# A minibinder against a Streptomyces DUF6879 protein

The target was a DUF6879 domain-containing protein from Streptomyces.

Target sequence: MEPWTRLIRRVTGEGKTVRRVRVVTEPHTPYIQWEHTTTALDEEAGEEIRWLPRHRLPESITFPVGGNDWWLYDDRLLAVGHFGPDGRVLGSELIEDPDTVAECVRLRDLLWSAAIPHPEYKP

Starting binder: RIPKEGDYDGVKPYFSEDQLEAFKKMVKDYNEDSKDLSPEERRSRGNLMTATFILEVYLKKNQ

In silico complex, binder last:
Amino acid sequence: MEPWTRLIRRVTGEGKTVRRVRVVTEPHTPYIQWEHTTTALDEEAGEEIRWLPRHRLPESITFPVGGNDWWLYDDRLLAVGHFGPDGRVLGSELIEDPDTVAECVRLRDLLWSAAIPHPEYKP
Amino acid sequence: RIPKEGDYDGVKPYFSEDQLEAFKKMVKDYNEDSKDLSPEERRSRGNLMTATFILEVYLKKNQ
């Protein structure tokens, strides 16, 4: 079992909520096609997954942290991932500033509202 | 600011020294082990890996 899935199963079993919005370009690459077919396993672990095709992003969206590779923990900690052009991990940035976190909370709610639940997303 | 490889200033205040060393090792090992992956898959898997580590750190701090 993948480490993420094990952790998600644990925390959702304790009553916590885990949600993920997958912002994707259509048509899908072979890798995204594979991820789409395996997403049911993530949902069985308790993760709620929605898909947002990039063309459905509201044009006024500004990502306060420079991209869409970020995570919110209890609306109190923001983690931003940094990656090189070849996909290697360069590091992460952890942000606790309440104003920055609040901006990302509002963005999270907007993106979640616009995104398509996995069972309804038929690319 | 412009991130570069080996710059962990963004996580240092949140991690213990042991957590920071574990994070650095995990990243170095992942980058070596993922050289054959496409950039898309490498980024996606790495993103989830770091998020998992940070979640574990967060849960320990806030229990």
């Amino acid at each position: 079992m993948e480490p993420w899935t094990r952790l998600i199963r644990r925390v959702t079993g304790e009553g916590k909520t885990v949600r993920r919005v997958r912002v994707v370009t259509e048509p899908h690459t072979p890798y995204i096609q594979w991820e789409h077919t395996t997403t049911a396993l993530d949902e069985e672990a308790g993760e709620e997954i929605r898909w947002l095709p990039r063309h459905r992003l509201p044009e006024s969206i500004t990502f306060p942290v420079g991209g869409n590779d970020w995570w919110l923990y209890d609306d109190r900690l923001l983690a931003v991932g940094h990656f090189g052009p070849d996909g290697r991990v360069l590091g992460s940035e952890l942000i606790e500033d309440p104003d920055t976190v609040a901006e990302c909370v509002r963005l999270r709610d907007l993106l979640w509202s616009a995104a398509i639940p996995h069972p309804e997303y038929k690319p | 600011r412009i991130p570069k490889e080996g710059d962990y200033d963004g996580v240092k205040p949140y991690f213990s020294e042991d957590q920071l060393e574990a994070f650095k090792k995990m990243v170095k090992d992942y980058n070596e082990d993922s050289k054959d992956l496409s950039p898309e898959e490498r980024r996606s898997r790495g993103n989830l890996m770091t998020a998992t580590f940070i979640l574990e750190v967060y849960l320990k701090k806030n229990q």

Every structure and binding effect described here was computed rather than measured.

## Helix 2 and its polar contacts

In round 1, P39D+S44N was predicted to render the binder neither more nor less potent than the starting design, which remained the reference, the best design so far. D39 lay against target D86 as the proline had. N44 still touched target Y31 but lost serine's hydrogen bonds to target Y31 and E35, suggesting that these bonds were dispensable.

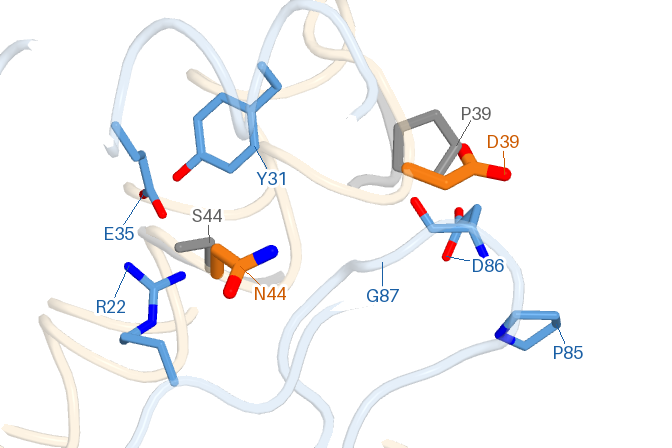
S44N and P39D near target Y31, E35 and D86, with old side chains gray, new ones orange and target residues blue. These views use one predicted model apiece and draw its polar contacts as dashes; the text follows the consensus of the predictions, so the two can differ.

Once L37F+S44R was in the sequence in round 2, predicted affinity was essentially unchanged. Neither residue at loop position 37 held on to the target. R44 traded serine's hydrogen bonds for a salt bridge with target E35 and a bond to the backbone of target V23. It also approached target R22, whose like charge may have offset the gain.

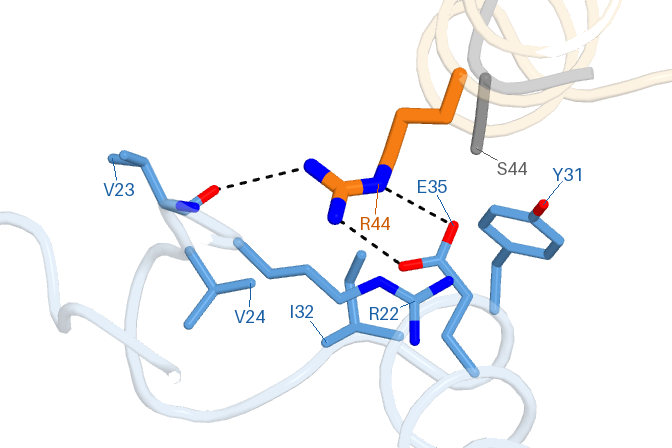
S44R among target R22, V23, Y31 and E35.

By the model's reckoning, round 3's R42K+N47H variant bound about as well as the reference. K42 kept a hydrogen bond to the backbone of target D86 but lost the salt bridge. H47 preserved the hydrogen bond to target W71 and added contact with target D69 and W70. Either both mutations were tolerated or their effects cancelled.

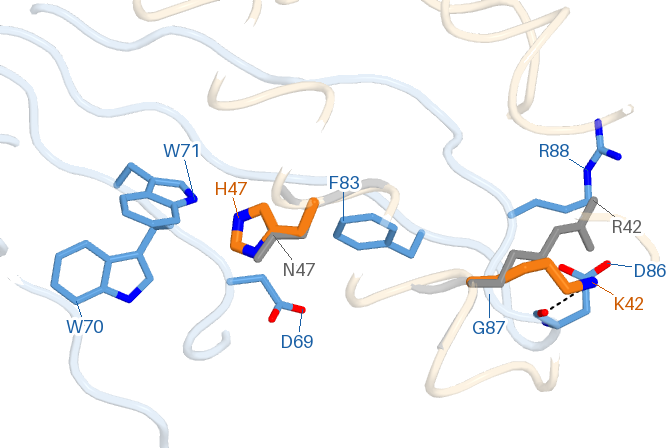
N47H and R42K with target D69, W71, F83 and D86.

## The N-terminal loop and the flanks of the interface

In round 4, K4V+D7E seemed to enhance predicted affinity, and this variant became the reference. Both original loop residues had only grazed target L90, and neither replacement made a lasting contact, so the contacts did not explain the gain.

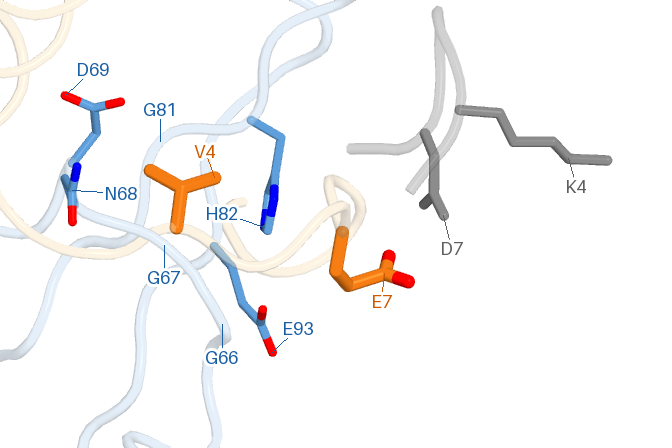
K4V and D7E near target D69, H82 and E93, with the old binder laid onto the new pose.

Round 5's Y30K+L59E left the binder about as potent in the prediction. In helix 1, K30 gave up tyrosine's contact with target V89. Late in helix 2, E59 exchanged leucine's contact with target V11 for a salt bridge to target R10, close to the negative target E14. Gains and losses may have balanced.

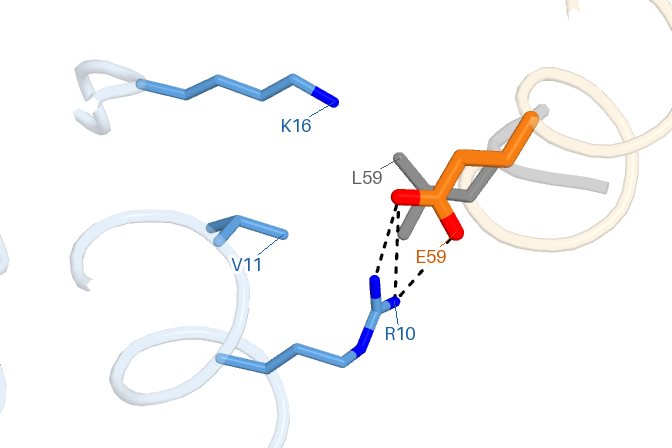
L59E beside target R10, V11 and K16.

With F15M+N31H in place in round 6, computed affinity stayed about level. Loop residue M15 only brushed target L94, where phenylalanine had packed. In helix 1, H31 kept asparagine's contact with target R88 and its hydrogen bond to the backbone of target V89. The pose shifted, making the separate effects hard to read.

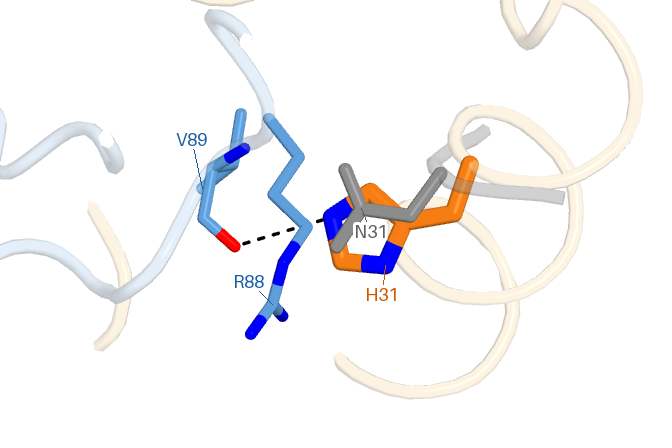
N31H next to target R88 and V89.

The model judged round 7's E41D+E56Q variant a weaker binder than the reference. These helix 2 positions still rested on target Y31 and L7, respectively, so the contacts offered no explanation. Aspartate's poorer helix propensity or the lost charge at 56 could have mattered, but neither mutation was tried alone.

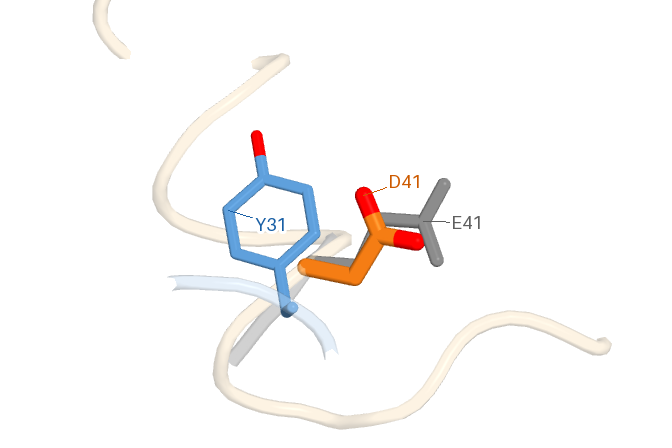
E41D against target Y31.

V4K, in round 8, appeared to diminish predicted affinity. The restored lysine skimmed target H82 and F83, whereas valine had no stable partner, and binder R1 gained a salt bridge to target D69. Extra contacts thus did not guarantee a better design. Because binder E7 stayed, this reversal suggested that valine had contributed in round 4.

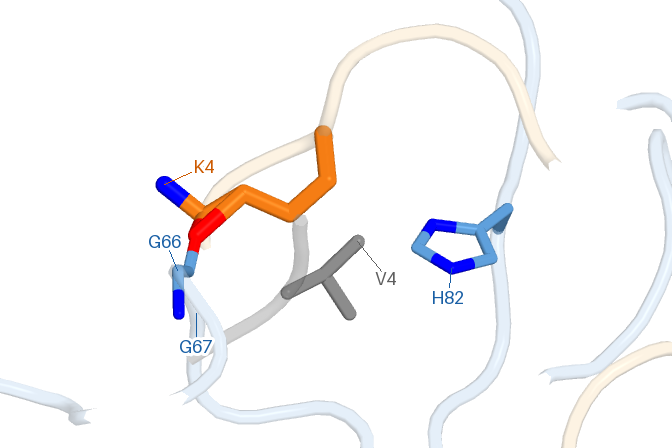
V4K near target G66, G67 and H82, with the old binder laid onto the new pose.

In round 9, V4P+V11F was predicted to render the binder far less potent. P4 just reached target L90, and F11 added target E93 to valine's contacts with target S92 and L94. The loop gained backbone hydrogen bonds, but binder D9 came near the like-charged target E93, and binder Y14 lost target L94. A rigid proline, a bulky ring or both may have reshaped the loop unfavorably.

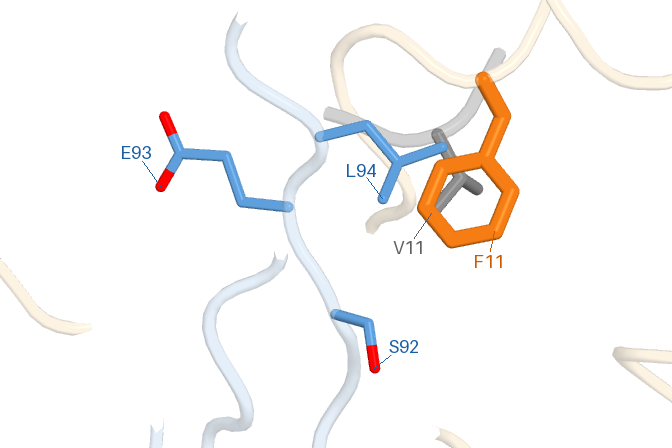
V11F along target S92, E93 and L94.

Once E5Y was introduced in round 10, predicted affinity was higher, and the mutation joined the reference. E5 had paired with target R88 in the starting design but by now had no regular partner, and Y5 only grazed target S92. Elsewhere, binder N62 gained a hydrogen bond to target R76, while binder V11 lost target S92 and L94. None of this clearly accounted for the improvement.

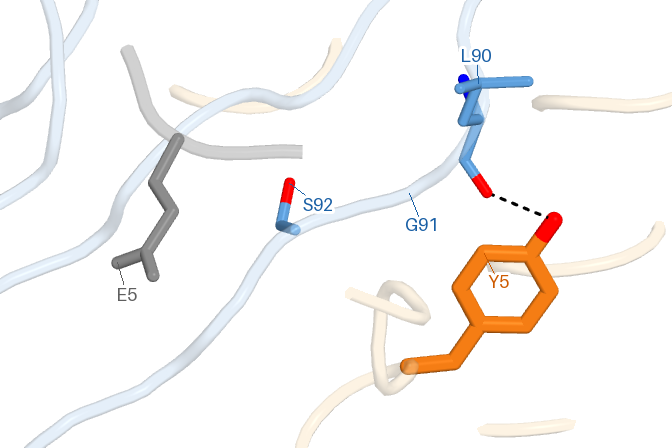
E5Y near target L90, G91 and S92, with the old binder laid onto the new pose.

## Along the target from H82 to S92

By the model's estimate, round 11's T50N variant was as good a binder as the reference. This helix 2 threonine had lightly touched target V89 and S92, and asparagine merely added a brush with target G91, consistent with a peripheral position.

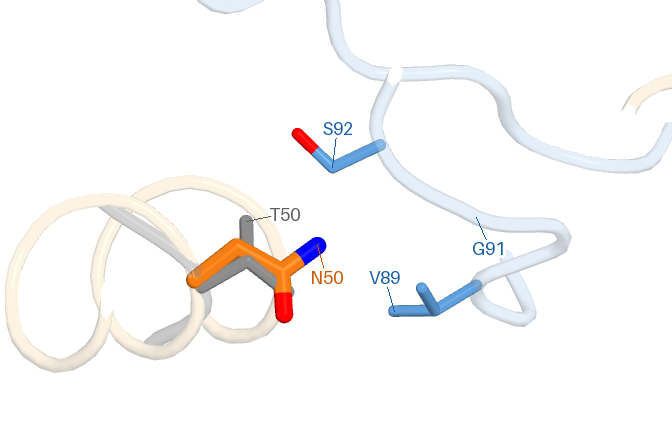
T50N beside target V89, G91 and S92.

In round 12, R42I seemed to reduce computed affinity. Arginine had lain along target D86, G87 and R88, forming both a salt bridge with the aspartate and a hydrogen bond to its backbone. Isoleucine touched only target G87. Since lysine had kept that hydrogen bond in round 3, this target loop probably favored a long, positive hydrogen-bond donor.

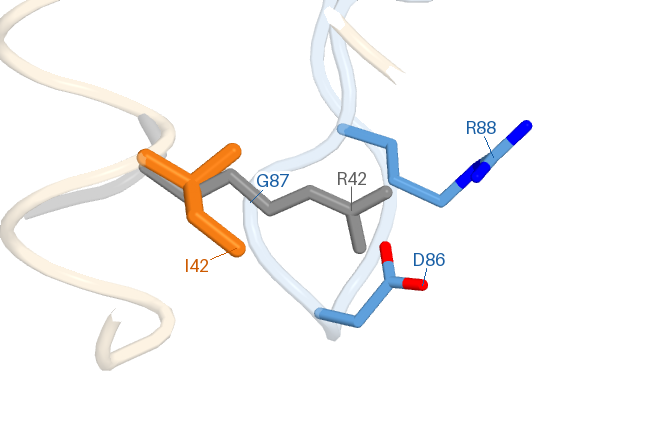
R42I at target D86, G87 and R88.

Round 13's R1F+F23Y rendered the binder more potent in the prediction, and both mutations were carried into the reference. F1 settled against target H82, whereas arginine had made no persistent contact. In helix 1, phenylalanine had hardly reached target S92, but Y23 packed against target G91 and S92 and hydrogen-bonded to the serine's backbone and side chain. Ring packing and the added hydroxyl were both plausible contributors.

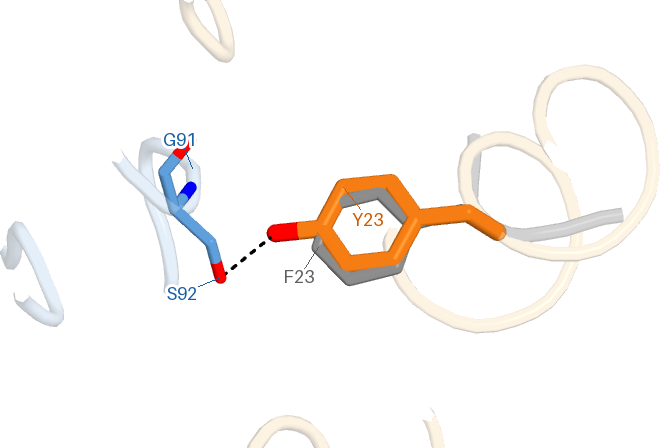
F23Y beside target G91 and S92.

With R42E+L48Q in the sequence in round 14, expected affinity was lower. E42 lost arginine's bonds to target D86 and carried the same charge as that aspartate. Midway along helix 2, Q48 kept target W4 and gained a hydrogen bond to target R20, but lost leucine's packing with target W71. Round 12 made position 42 a likely cause, although either mutation could have hurt.

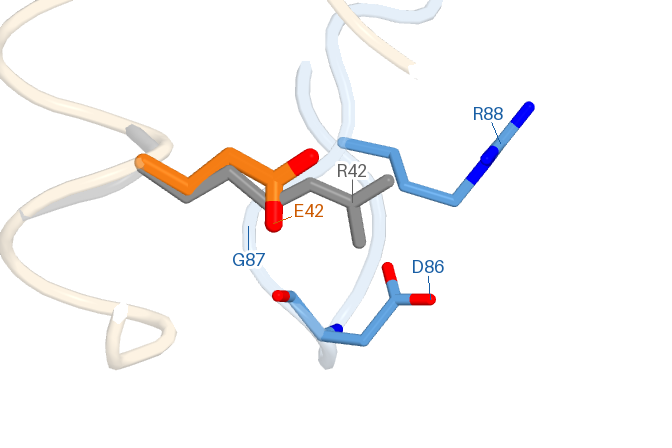
R42E at target D86, G87 and R88.

The model rated round 15's F1V+P39K variant a much weaker binder than the reference. The smaller V1 lost target H82, while K39 still touched target D86 without forming a salt bridge. Losing the ring may have been costly, as may removing a proline suited to the start of a helix.

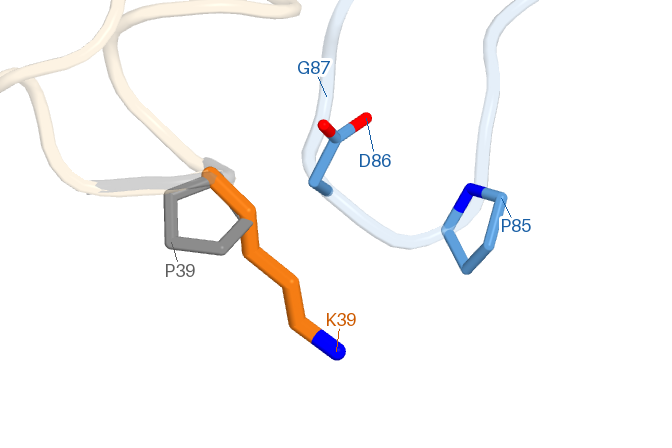
P39K near target P85, D86 and G87.

F1R, in round 16, seemed to weaken predicted affinity. The restored arginine found no lasting partner, and the contact with target H82 disappeared. With binder Y23 retained, this isolated a benefit from F1, probably through ring packing, and left the separate value of F23Y uncertain.

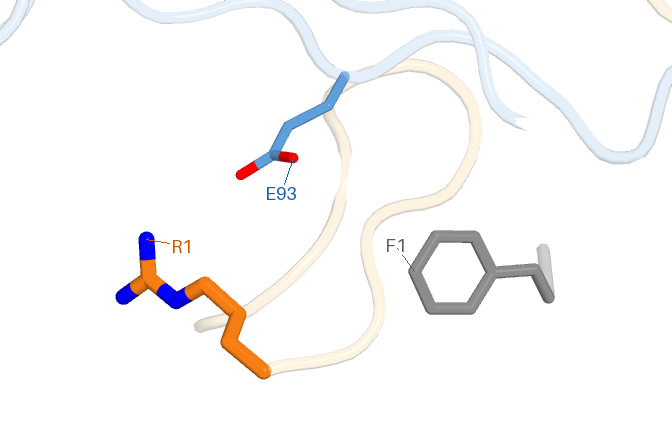
F1R with target E93, the old binder laid onto the new pose.

## The surface around target W71

In round 17, L48M+A51F was predicted to render the binder far less potent. M48 kept target W4 but exchanged target W71 for target R20. Alanine at 51 had rested on target W71, and phenylalanine spread from there onto target D69, W70 and A79. Meanwhile, binder N47 lost its packing and hydrogen bond with target W71. The large ring may have crowded its neighbors, although the mutations were not separated.

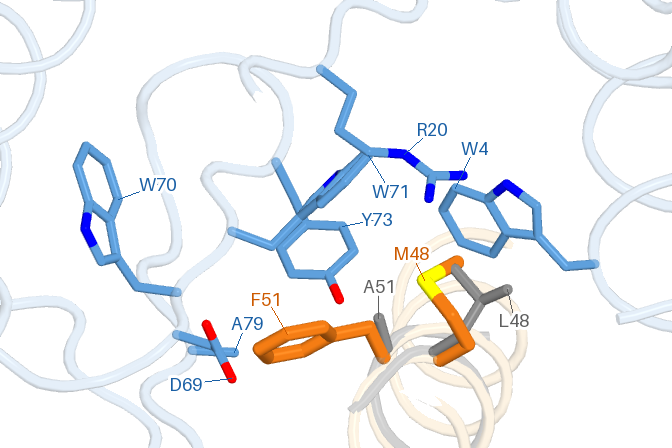
A51F and L48M among target W4, R20, W71 and A79.

## The whole interface

The best design came from round 13 and carried R1F+K4V+E5Y+D7E+F23Y. It was predicted to bind far better than the start, with a confidently modelled interface.

Final binder: FIPVYGEYDGVKPYFSEDQLEAYKKMVKDYNEDSKDLSPEERRSRGNLMTATFILEVYLKKNQ

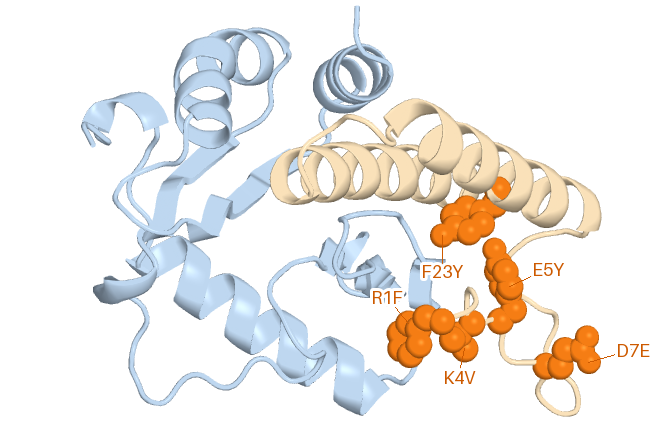
The final complex, with the target pale blue, the binder pale orange and side chains that differ from the start as orange spheres.

The predictions favored a binder built around helix 2. Its L48, A51, I54, L55 and Y58 covered a largely hydrophobic surface that included target W4, L7, W71, Y73 and L94, although the last three of those binder positions were never varied. Position 47 suited a hydrogen-bond partner for target W71, and position 42 a long, positive side chain reaching target D86. Positions 44 and 50 appeared more permissive.

Outside that helix, the predictions favored an aromatic residue at binder position 1 against target H82, along with valine at 4 and tyrosine at 5, for reasons the contacts left unclear. Tyrosine at 23 offered hydrogen bonding to target S92, though neither it nor binder E7 was tested alone.

The predictions argued against a nonpolar or acidic residue at 42, lysine at 4 and loss of the ring at 1. They also disfavored E41D+E56Q and, more strongly, V4P+V11F, F1V+P39K and L48M+A51F. Those paired results counsel caution about adding or removing prolines, and about adding bulk where a small side chain already fits.